# Notebook: nanobody edits against ribosomal protein uL22

The target is large ribosomal subunit protein uL22 from an unclassified member of the Spirochaetota, and the binder is a nanobody.

Target sequence: MVARAEAKYVRISGRKVNKYGRAVKHLPYKEAKAALNLVTAHGARTLYKVMQSAVSNLMAKSKNIDEDTIKVDSVRVNEGPTLKRWRPRARGRADRIRKRTCHIEVIVSGEEIKK

Starting nanobody, the first baseline: QVQLVESGGGLVQAGGSLRLSCAVSGRTSGLRFVGWFRQAPGKEREFVAGILPAIDAPYVADSAKGRFTISRDNAKNSVYLQMDSLKPEDTALYYCAAILVKRYVYLKKANDYDYWGQGTQVTVSS

Predicted complex (target, then binder):
């Protein structure tokens, strides 16, 4: 049983999220969840939320998923558009503010409870 | 090839503290996880705590939560296990172990670990 979730136009650099994704890819969901929950960085918290959404989608497909078998199969992070903003400064000057975005996809798998 | 050398074990009274150190040397660029296991006499090795070095994310067993803290010093290539509020039940031989980057591992399973230290003895007296 496989499920996915994604978040688009997340206001964080794809590089920041991707290092967390590589670290938890191919771990059991419970271990990945516990590890990410203790990291306070915005990228880790964002990945945590997308991962939880993927697991919720998996649980919606079958009520008998064994949570202990759930694994993080894929974390894909793509660069999104860079948001460009101007902030007024001293007379006649303005600074450009750049906000990177990314798109995050998580794929999880799990097995149904055997009888 | 990776070498793991534990230190900091010893005898301590109940309620006391110890800090274990694991010095990691050799070709360390491919390490996914550095963890601590312990083995009491007559028991199987059990996972205590560890750290994902790429993101400094700790992972702590339920038996150690609230009492043990894991940390890493990248400059010294060392991983530390701070053990507080020690109990006689914590008496064991403590091993540092490491997992290479590979697919589908369980952080709590000793058989998924690729390198092991020789161990350091922790003895907690009442």
């Amino acid at each position: 049983m496989v499920a996915r979730a994604e978040a688009k136009y997340v206001r964080i650099s794809g590089r920041k999220v991707n290092k967390y994704g590589r670290a938890v890819k191919h771990l059991p969901y419970k271990e990945a969840k516990a590890a990410l929950n203790l990291v306070t960085a915005h990228g880790a918290r964002t990945l945590y939320k997308v991962m939880q959404s993927a697991v919720s989608n998996l649980m919606a497909k079958s009520k008998n998923i064994d949570e202990d078998t759930i694994k993080v199969d894929s974390v894909r992070v793509n660069e999104g558009p860079t948001l460009k903003r101007w902030r007024p400064r001293a007379r006649g000057r303005a600074d450009r503010i750049r906000k990177r975005t990314c798109h995050i996809e998580v794929i999880v798998s799990g097995e149904e409870i055997k009888k | 090839q990776v070498q793991l050398v534990e230190s900091g074990g010893g005898l301590v009274q109940a309620g006391g503290s110890l800090r274990l150190s694991c010095a990691v040397s050799g070709r360390t660029s491919g390490l996914r996880f550095v963890g601590w296991f312990r083995q009491a006499p007559g028991k199987e090795r059990e996972f205590v705590a560890g750290i994902l070095p790429a993101i400094d994310a700790p992972y702590v067993a339920d038996s150690a939560k609230g009492r043990f803290t894991i940390s890493r010093d990248n400059a010294k290539n060392s991983v530390y296990l701070q053990m507080d509020s020690l109990k006689p039940e914590d008496t064991a031989l403590y091993y540092c172990a490491a997992i290479l980057v590979k697919r589908y591992v369980y952080l709590k399973k000793a058989n998924d670990y690729d390198y092991w230290g020789q161990g350091t003895q922790v003895t907690v007296s009442s």

Every structure and every outcome below was computed by a structure prediction model, and none has been tested in the laboratory. Residues are numbered sequentially along each chain.

## CDR2 on the helix, CDR3 on the loop and strand

The first mutant carried two edits, Ala57→Asp in CDR2 and Leu107→Phe in CDR3. Together they were predicted to be severely damaging, and the baseline stayed as it was. In the baseline, the binder's Ala57 sat against the target's Ala35, on a helix. Leu107 rested on the target's Leu27 and Glu31, and its backbone hydrogen-bonded to Glu31. The model could not place the mutant reliably, so its new contacts cannot be read. One plausible reason is that Asp57 brought a negative charge to a spot where the neighbor, Ala35, is small and nonpolar. The pair was tested together, so the blame cannot be divided here.

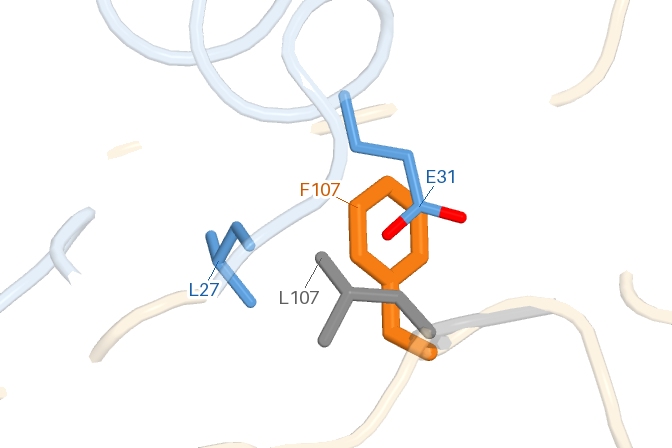
Close-up of Leu107→Phe laid onto the earlier design's pose, with the old side chain in gray, the new one in orange and the target's Leu27 and Glu31 in blue. The close-ups each come from a single predicted structure, whose polar contacts are dashed; only those that persist from model to model count as bonds in the text.

The next mutant changed one CDR3 residue, Tyr106→His. Predicted affinity increased, and His106 was carried into the new baseline. Tyr106 had lain against the target's Pro28, in the loop after the first helix, and His106 kept that contact. The visible gain was next door but one: the backbone of the binder's Tyr104 now hydrogen-bonded with the backbone of the target's His26. Perhaps the smaller ring let CDR3 settle more favorably, though the contacts only hint at this.

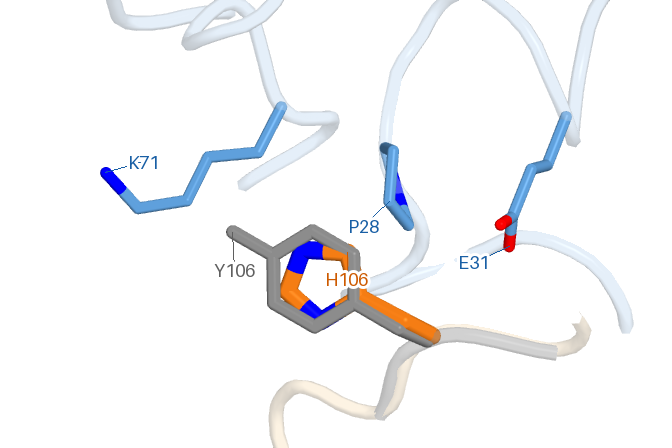
Close-up of Tyr106→His, with the target's Pro28, Glu31 and Lys71.

Another single CDR3 edit followed, Tyr104→His. The modelled interaction became far weaker, so Tyr104 was kept. In the baseline this tyrosine was a busy residue. It lay on the target's His26 and Lys71, its side chain hydrogen-bonded to Asp73 on a strand, and its backbone bonded with that of His26. His104 retained only a glancing contact with His26. The likely reason is that the smaller histidine, in this setting, did not fill the space the tyrosine had occupied.

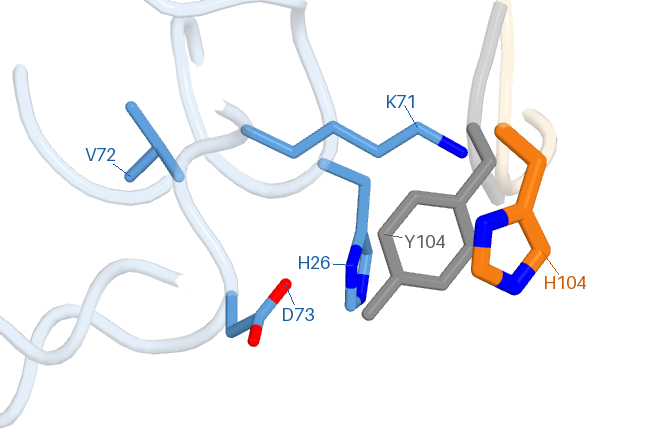
Close-up of Tyr104→His, with the target's His26, Lys71, Val72 and Asp73.

The same histidine then returned in company: Ala57→Val in CDR2 with Val101→Tyr, Lys102→Gly and Tyr104→His in CDR3. This mutant was predicted to improve binding, and all four edits joined the baseline. His104 now rested on the target's His26, Lys71 and Asp73, a much fuller set of contacts than it had made alone. Val57 kept the contact with Ala35, Tyr101 reached lightly toward Arg22, and Gly102 lightly met His26. The side chain of the binder's Tyr59, in CDR2, gained a hydrogen bond to the backbone of Glu31, while its contact with Ala34 went, as did that of Arg103 with His26. A fair inference is that His104 depends on its surroundings, but no variant shows which of the other three edits made room for it.

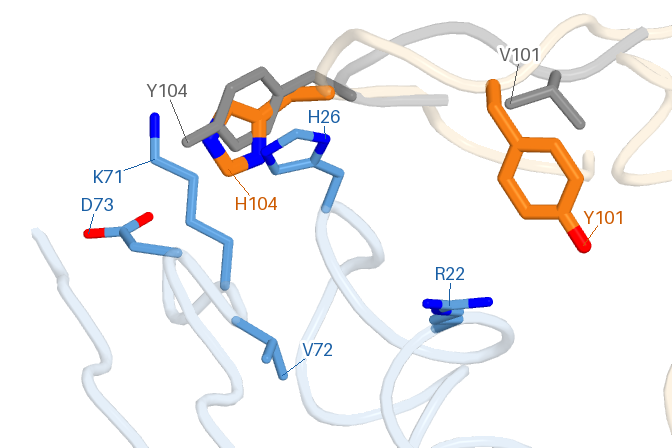
Close-up of Tyr104→His and Val101→Tyr, with the target's Arg22, His26, Lys71, Val72 and Asp73.

## CDR1 and the neighboring CDR3 residues

Four edits came next: Arg32→Ser in CDR1, and Gly102→Asn, Arg103→Tyr and Val105→Gln in CDR3. The combination was predicted to impair binding badly, and none was kept. The baseline's Arg32 used its side chain to hydrogen-bond to the backbone of the target's Ala23 and Lys25, and it also lay on Leu27. Val105 contributed a backbone-to-backbone hydrogen bond with His26, whereas Gly102 and Arg103 made only slight contact there. No dependable pose came back for the mutant. Serine is too short to be expected to span Arg32's reach, which may account for much of the loss, but this mutant alone cannot show it.

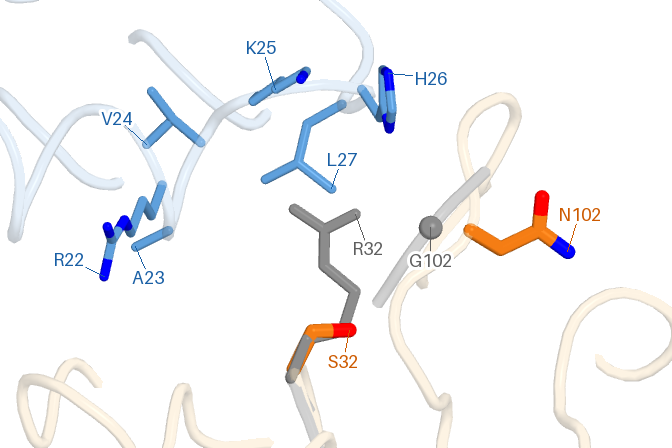
Close-up of Arg32→Ser and Gly102→Asn laid onto the earlier design's pose, with the target's Arg22, Ala23, Val24, Lys25, His26 and Leu27.

The following mutant paired Val57→Leu in CDR2 with Val105→Gly in CDR3. Predicted affinity decreased sharply, and both valines stayed. Val57 had been in contact with the target's Ala35, and Val105 had held its backbone bond with His26. Again the model gave no trustworthy placement. Glycine makes a chain more flexible, which could have loosened the strand of CDR3 facing His26. Leucine's extra bulk beside Ala35 might equally have mattered, and the two were not separated.

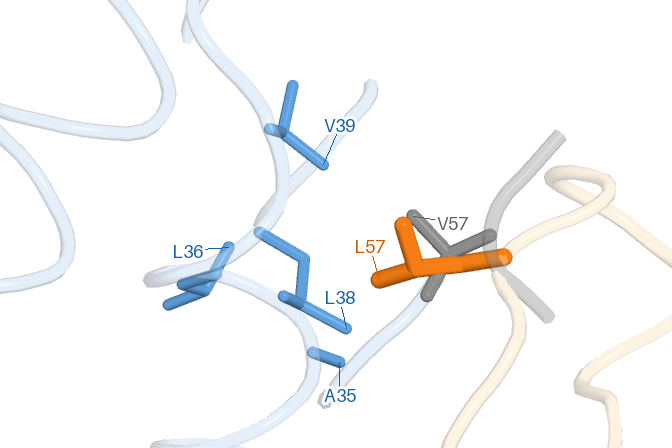
Close-up of Val57→Leu, with the target's Ala35, Leu36, Leu38 and Val39.

Arg32→Ser was then tried by itself. It was predicted to be severely damaging even without companions, so Arg32 remained. The baseline contacts at risk were the side chain's hydrogen bonds to the backbone of Ala23 and Lys25 and its packing against Leu27. The mutant's pose was too uncertain to read. Since serine is both short and uncharged, the loss of reach is the simplest explanation. This edit is enough to produce a large predicted loss, which leaves its three earlier companions unjudged.

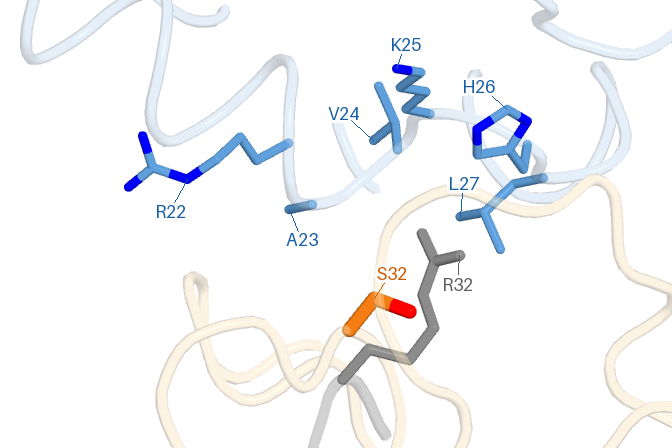
Close-up of Arg32→Ser, with the target's Arg22, Ala23, Val24, Lys25, His26 and Leu27.

Leu107→Phe, seen earlier beside Asp57, was also tested alone. The modelled interaction got weaker, plainly though not drastically, and Leu107 was retained. Phe107 still lay on the target's Glu31, but it lost both Leu27 and the backbone hydrogen bond to Glu31. Arg32 lost its packing on Leu27 too. Some contacts appeared in exchange: the binder's Leu52 met Leu27, and Lys108 formed a salt bridge with Glu31. The larger, flat ring probably fitted less well than leucine here, and the new contacts did not make up the predicted difference.

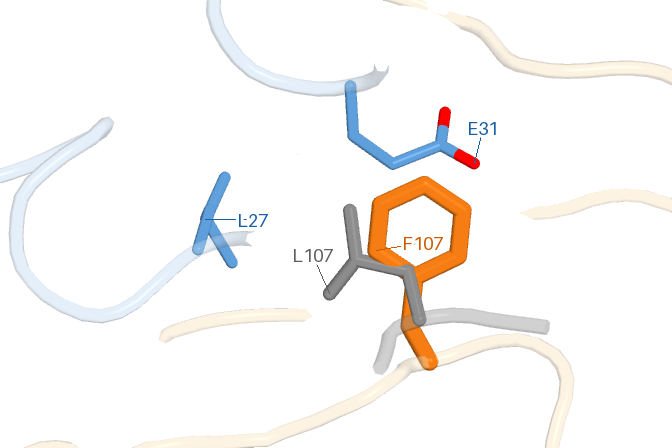
Close-up of Leu107→Phe, with the target's Leu27 and Glu31.

## CDR1 and CDR2 along the Lys19 to Leu27 stretch

The next mutant joined Arg32→Lys in CDR1 to Gly102→Ala in CDR3. It was predicted to be severely damaging, and Arg32 and Gly102 stayed in the baseline. Lys32 lost every steady contact with the target, including the hydrogen bonds Arg32 had made to the backbone of Ala23 and Lys25. Ala102 lost the light touch on His26. Lysine keeps the positive charge but has a different shape, so charge alone was evidently not enough in this context. Whether Lys32 or Ala102 upset the pose is unresolved.

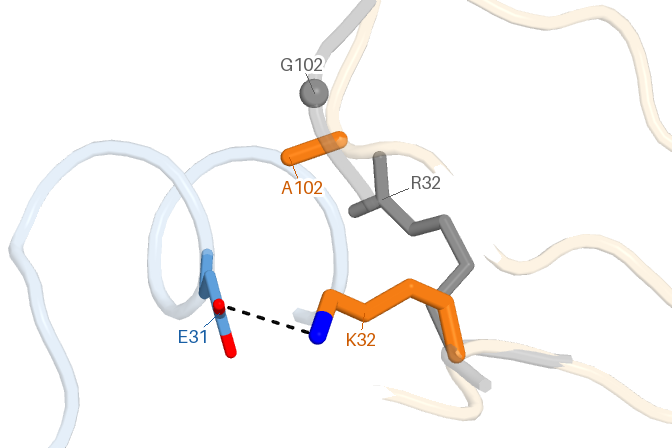
Close-up of Arg32→Lys and Gly102→Ala, with the old binder laid onto the new pose and the target's Glu31 drawn.

A broader change combined Arg32→Tyr in CDR1 with Tyr101→Glu, Arg103→His and Lys108→His in CDR3. Predicted affinity dropped heavily, and the baseline was unchanged. Arg32 was the main contact altered; Tyr101 had only grazed the target's Arg22, Arg103 had grazed His26 and Lys108 had grazed Glu31. The mutant could not be positioned with confidence. Tyrosine lacks arginine's positive charge and its several hydrogen-bonding groups, which may have contributed, although four simultaneous edits prevent a firm assignment.

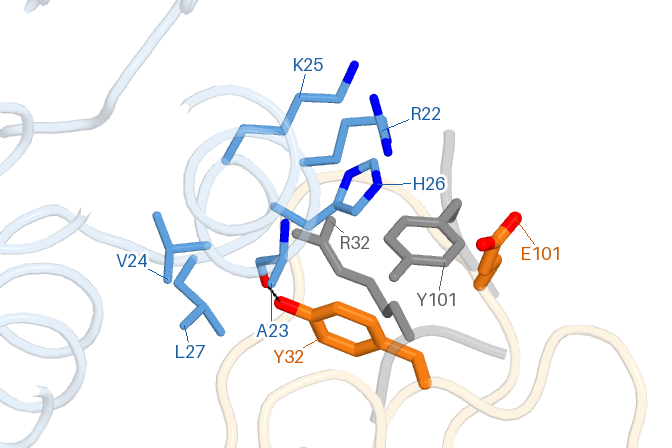
Close-up of Arg32→Tyr and Tyr101→Glu, with the target's Arg22, Ala23, Val24, Lys25, His26 and Leu27.

Arg32→Lys was tried again, this time with Ala54→Leu in CDR2. The pair was predicted to be advantageous, and both edits entered the baseline. Lys32 now made side-chain hydrogen bonds to the backbone of the target's Arg22, Ala23 and Lys25, and it lay on Leu27. Ala54 had only brushed Lys19, while Leu54 rested on Lys19, Arg22 and Ala23. In CDR3, the backbone of Arg103 gained a hydrogen bond to His26, and the side chain of His104 gained one to the backbone of His26. Leucine's larger nonpolar surface probably helped to cover this part of the helix. Its share of the gain cannot be separated from that of Lys32.

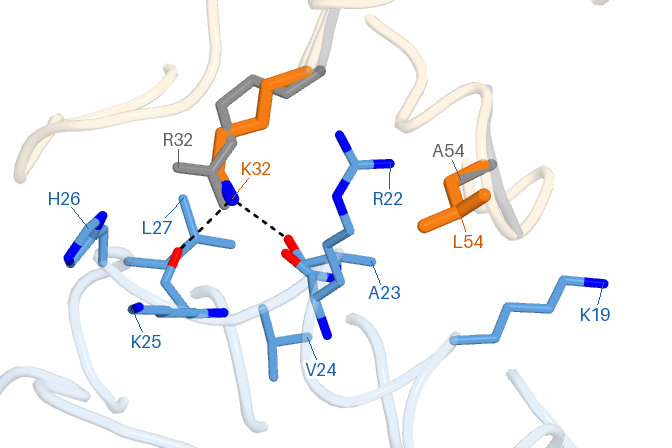
Close-up of Arg32→Lys and Ala54→Leu, with the target's Lys19, Arg22, Ala23, Val24, Lys25, His26 and Leu27.

## CDR3 around His26, Pro28 and Glu31

Four neighboring CDR3 edits were made together: Arg103→Asn, Val105→Asp, His106→Tyr and Leu107→Ile. They were predicted to impair binding severely, and none was adopted. Tyr106 kept Pro28 and added packing and a hydrogen bond to the target's Lys71, and Asn103 hydrogen-bonded to His26. Against that, Asp105 lay on His26 without the backbone bond Val105 had made. Ile107 kept Glu31 but lost Leu27 and its own backbone bond. His104 lost its packing on His26 and its bond to that residue's backbone, and Lys32 lost its bond to the backbone of Arg22. Isoleucine's branching close to the backbone may have suited the Leu107 site poorly, but the damage was spread across the loop.

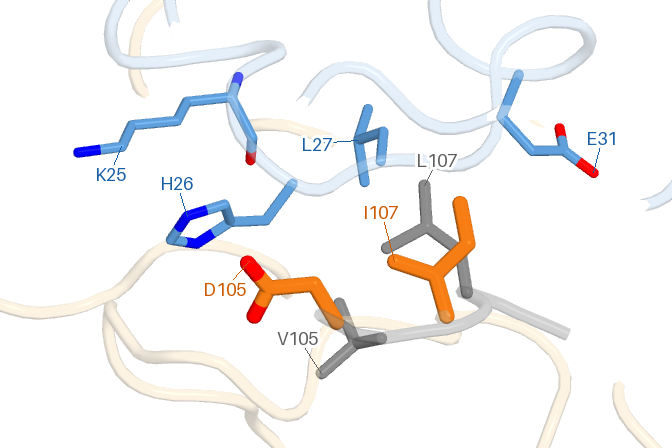
Close-up of Val105→Asp and Leu107→Ile, with the target's Lys25, His26, Leu27 and Glu31.

Tyr101→Ile and Leu107→Ala formed the next mutant. The modelled interaction became much weaker, and the baseline held. Tyr101 had been lying on the target's Arg22, and Ile101 made no steady contact. Ala107 barely reached Glu31, giving up Leu27 and the backbone bond. The backbone bond from Arg103 to His26 vanished as well, while Val57 gained contact with Leu38. Alanine is probably too small to fill leucine's place, though the loss of the aromatic ring at 101 may have added to the effect.

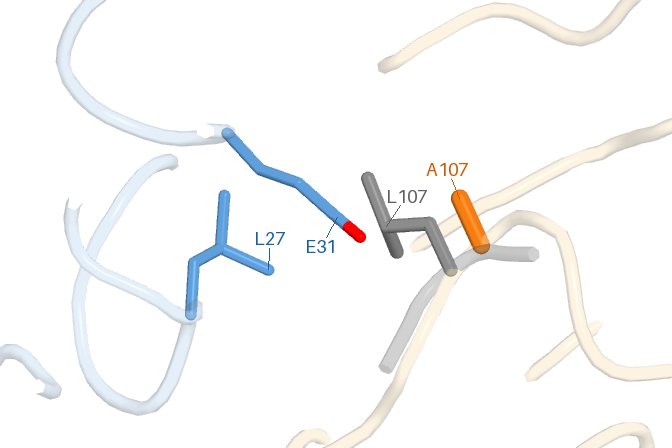
Close-up of Leu107→Ala, with the target's Leu27 and Glu31.

A single edit followed, Arg103→Trp. It was predicted to be severely damaging, so Arg103 was kept. Trp103 did pack against the target's His26, but the backbone hydrogen bond that Arg103 had made to that residue was gone. Tyr101 came away from Arg22, and His104 lost both its packing on His26 and its bond to the His26 backbone. The bulk of tryptophan probably displaced its neighbors, so one new aromatic contact came at the expense of several others.

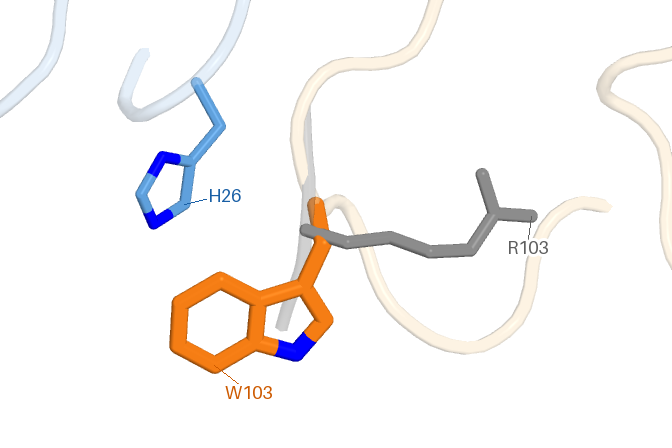
Close-up of Arg103→Trp, with the target's His26.

## CDR2 near Ala23 and Ala35

This mutant held two CDR2 edits, Leu52→Phe and Val57→Asp. Predicted affinity fell steeply, and the baseline was left alone. Leu52 had only skimmed the target's Ala23 and Ala35, while Val57 had packed against Ala35. No reliable pose was available for comparison. As with the earlier Asp57 mutant, a charged side chain beside nonpolar Ala35 is a reasonable suspect. The added bulk of Phe52 could also have contributed.

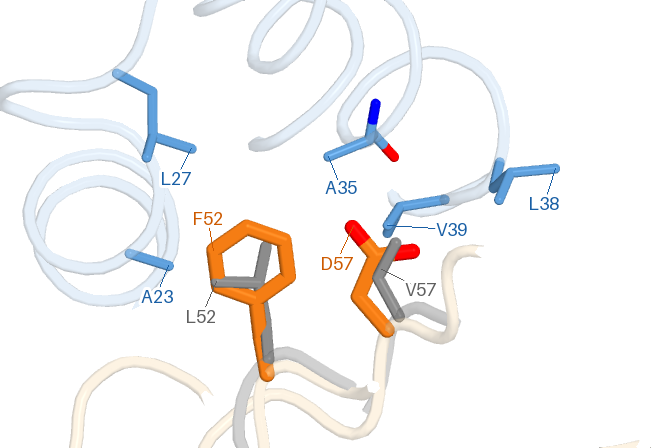
Close-up of Val57→Asp and Leu52→Phe laid onto the earlier design's pose, with the target's Ala23, Leu27, Ala35, Leu38 and Val39.

The best design overall was therefore the baseline set by Arg32→Lys with Ala54→Leu. It also carried Ala57→Val, Val101→Tyr, Lys102→Gly, Tyr104→His and Tyr106→His, and its predicted binding was far better than that of the starting nanobody.

Final nanobody: QVQLVESGGGLVQAGGSLRLSCAVSGRTSGLKFVGWFRQAPGKEREFVAGILPLIDVPYVADSAKGRFTISRDNAKNSVYLQMDSLKPEDTALYYCAAILYGRHVHLKKANDYDYWGQGTQVTVSS

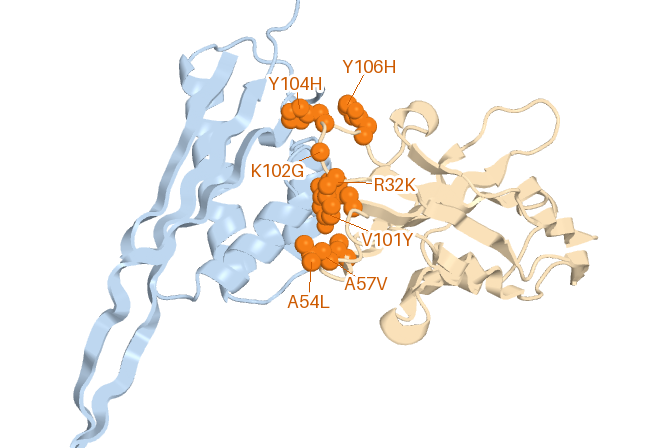
The whole final complex, with the target in pale blue, the binder in pale orange and the side chains that differ from the start as orange spheres.

## What this target wants from a binder

The predictions favor a nanobody that grips the target's Arg22 to Glu31 stretch from several sides. At position 32 they favor a long, positively charged side chain that can hydrogen-bond to the backbone around Ala23 and Lys25. Serine failed there even alone, in the model. Lysine did well beside Leu54 but poorly beside Ala102, so its value seems to depend on context.

In CDR2, leucine at 54 appears to suit the surface formed by Lys19, Arg22 and Ala23. A small nonpolar residue, alanine or valine, is favored at 57 against Ala35. Aspartate and leucine there appeared only in losing combinations, so the case against them is suggestive.

In CDR3, leucine at 107 is the clearest preference. Phenylalanine alone was predicted to be worse, and isoleucine and alanine fared badly in combinations. All three lost Leu27 and the backbone bond to Glu31 wherever the pose could be read. Position 105 kept valine, whose backbone bonds with His26; every replacement came in a losing group. Arginine at 103 is favored over tryptophan, whose bulk seems to disturb the contacts around His26.

Histidine at 106 was predicted to be better than tyrosine when tested alone. Histidine at 104 can serve His26, Lys71 and Asp73, but only with suitable neighbors. Tyrosine at 101 offers a useful contact with Arg22, although its own contribution was never isolated. The broader caution is to avoid trading the shared network around His26 for one larger contact.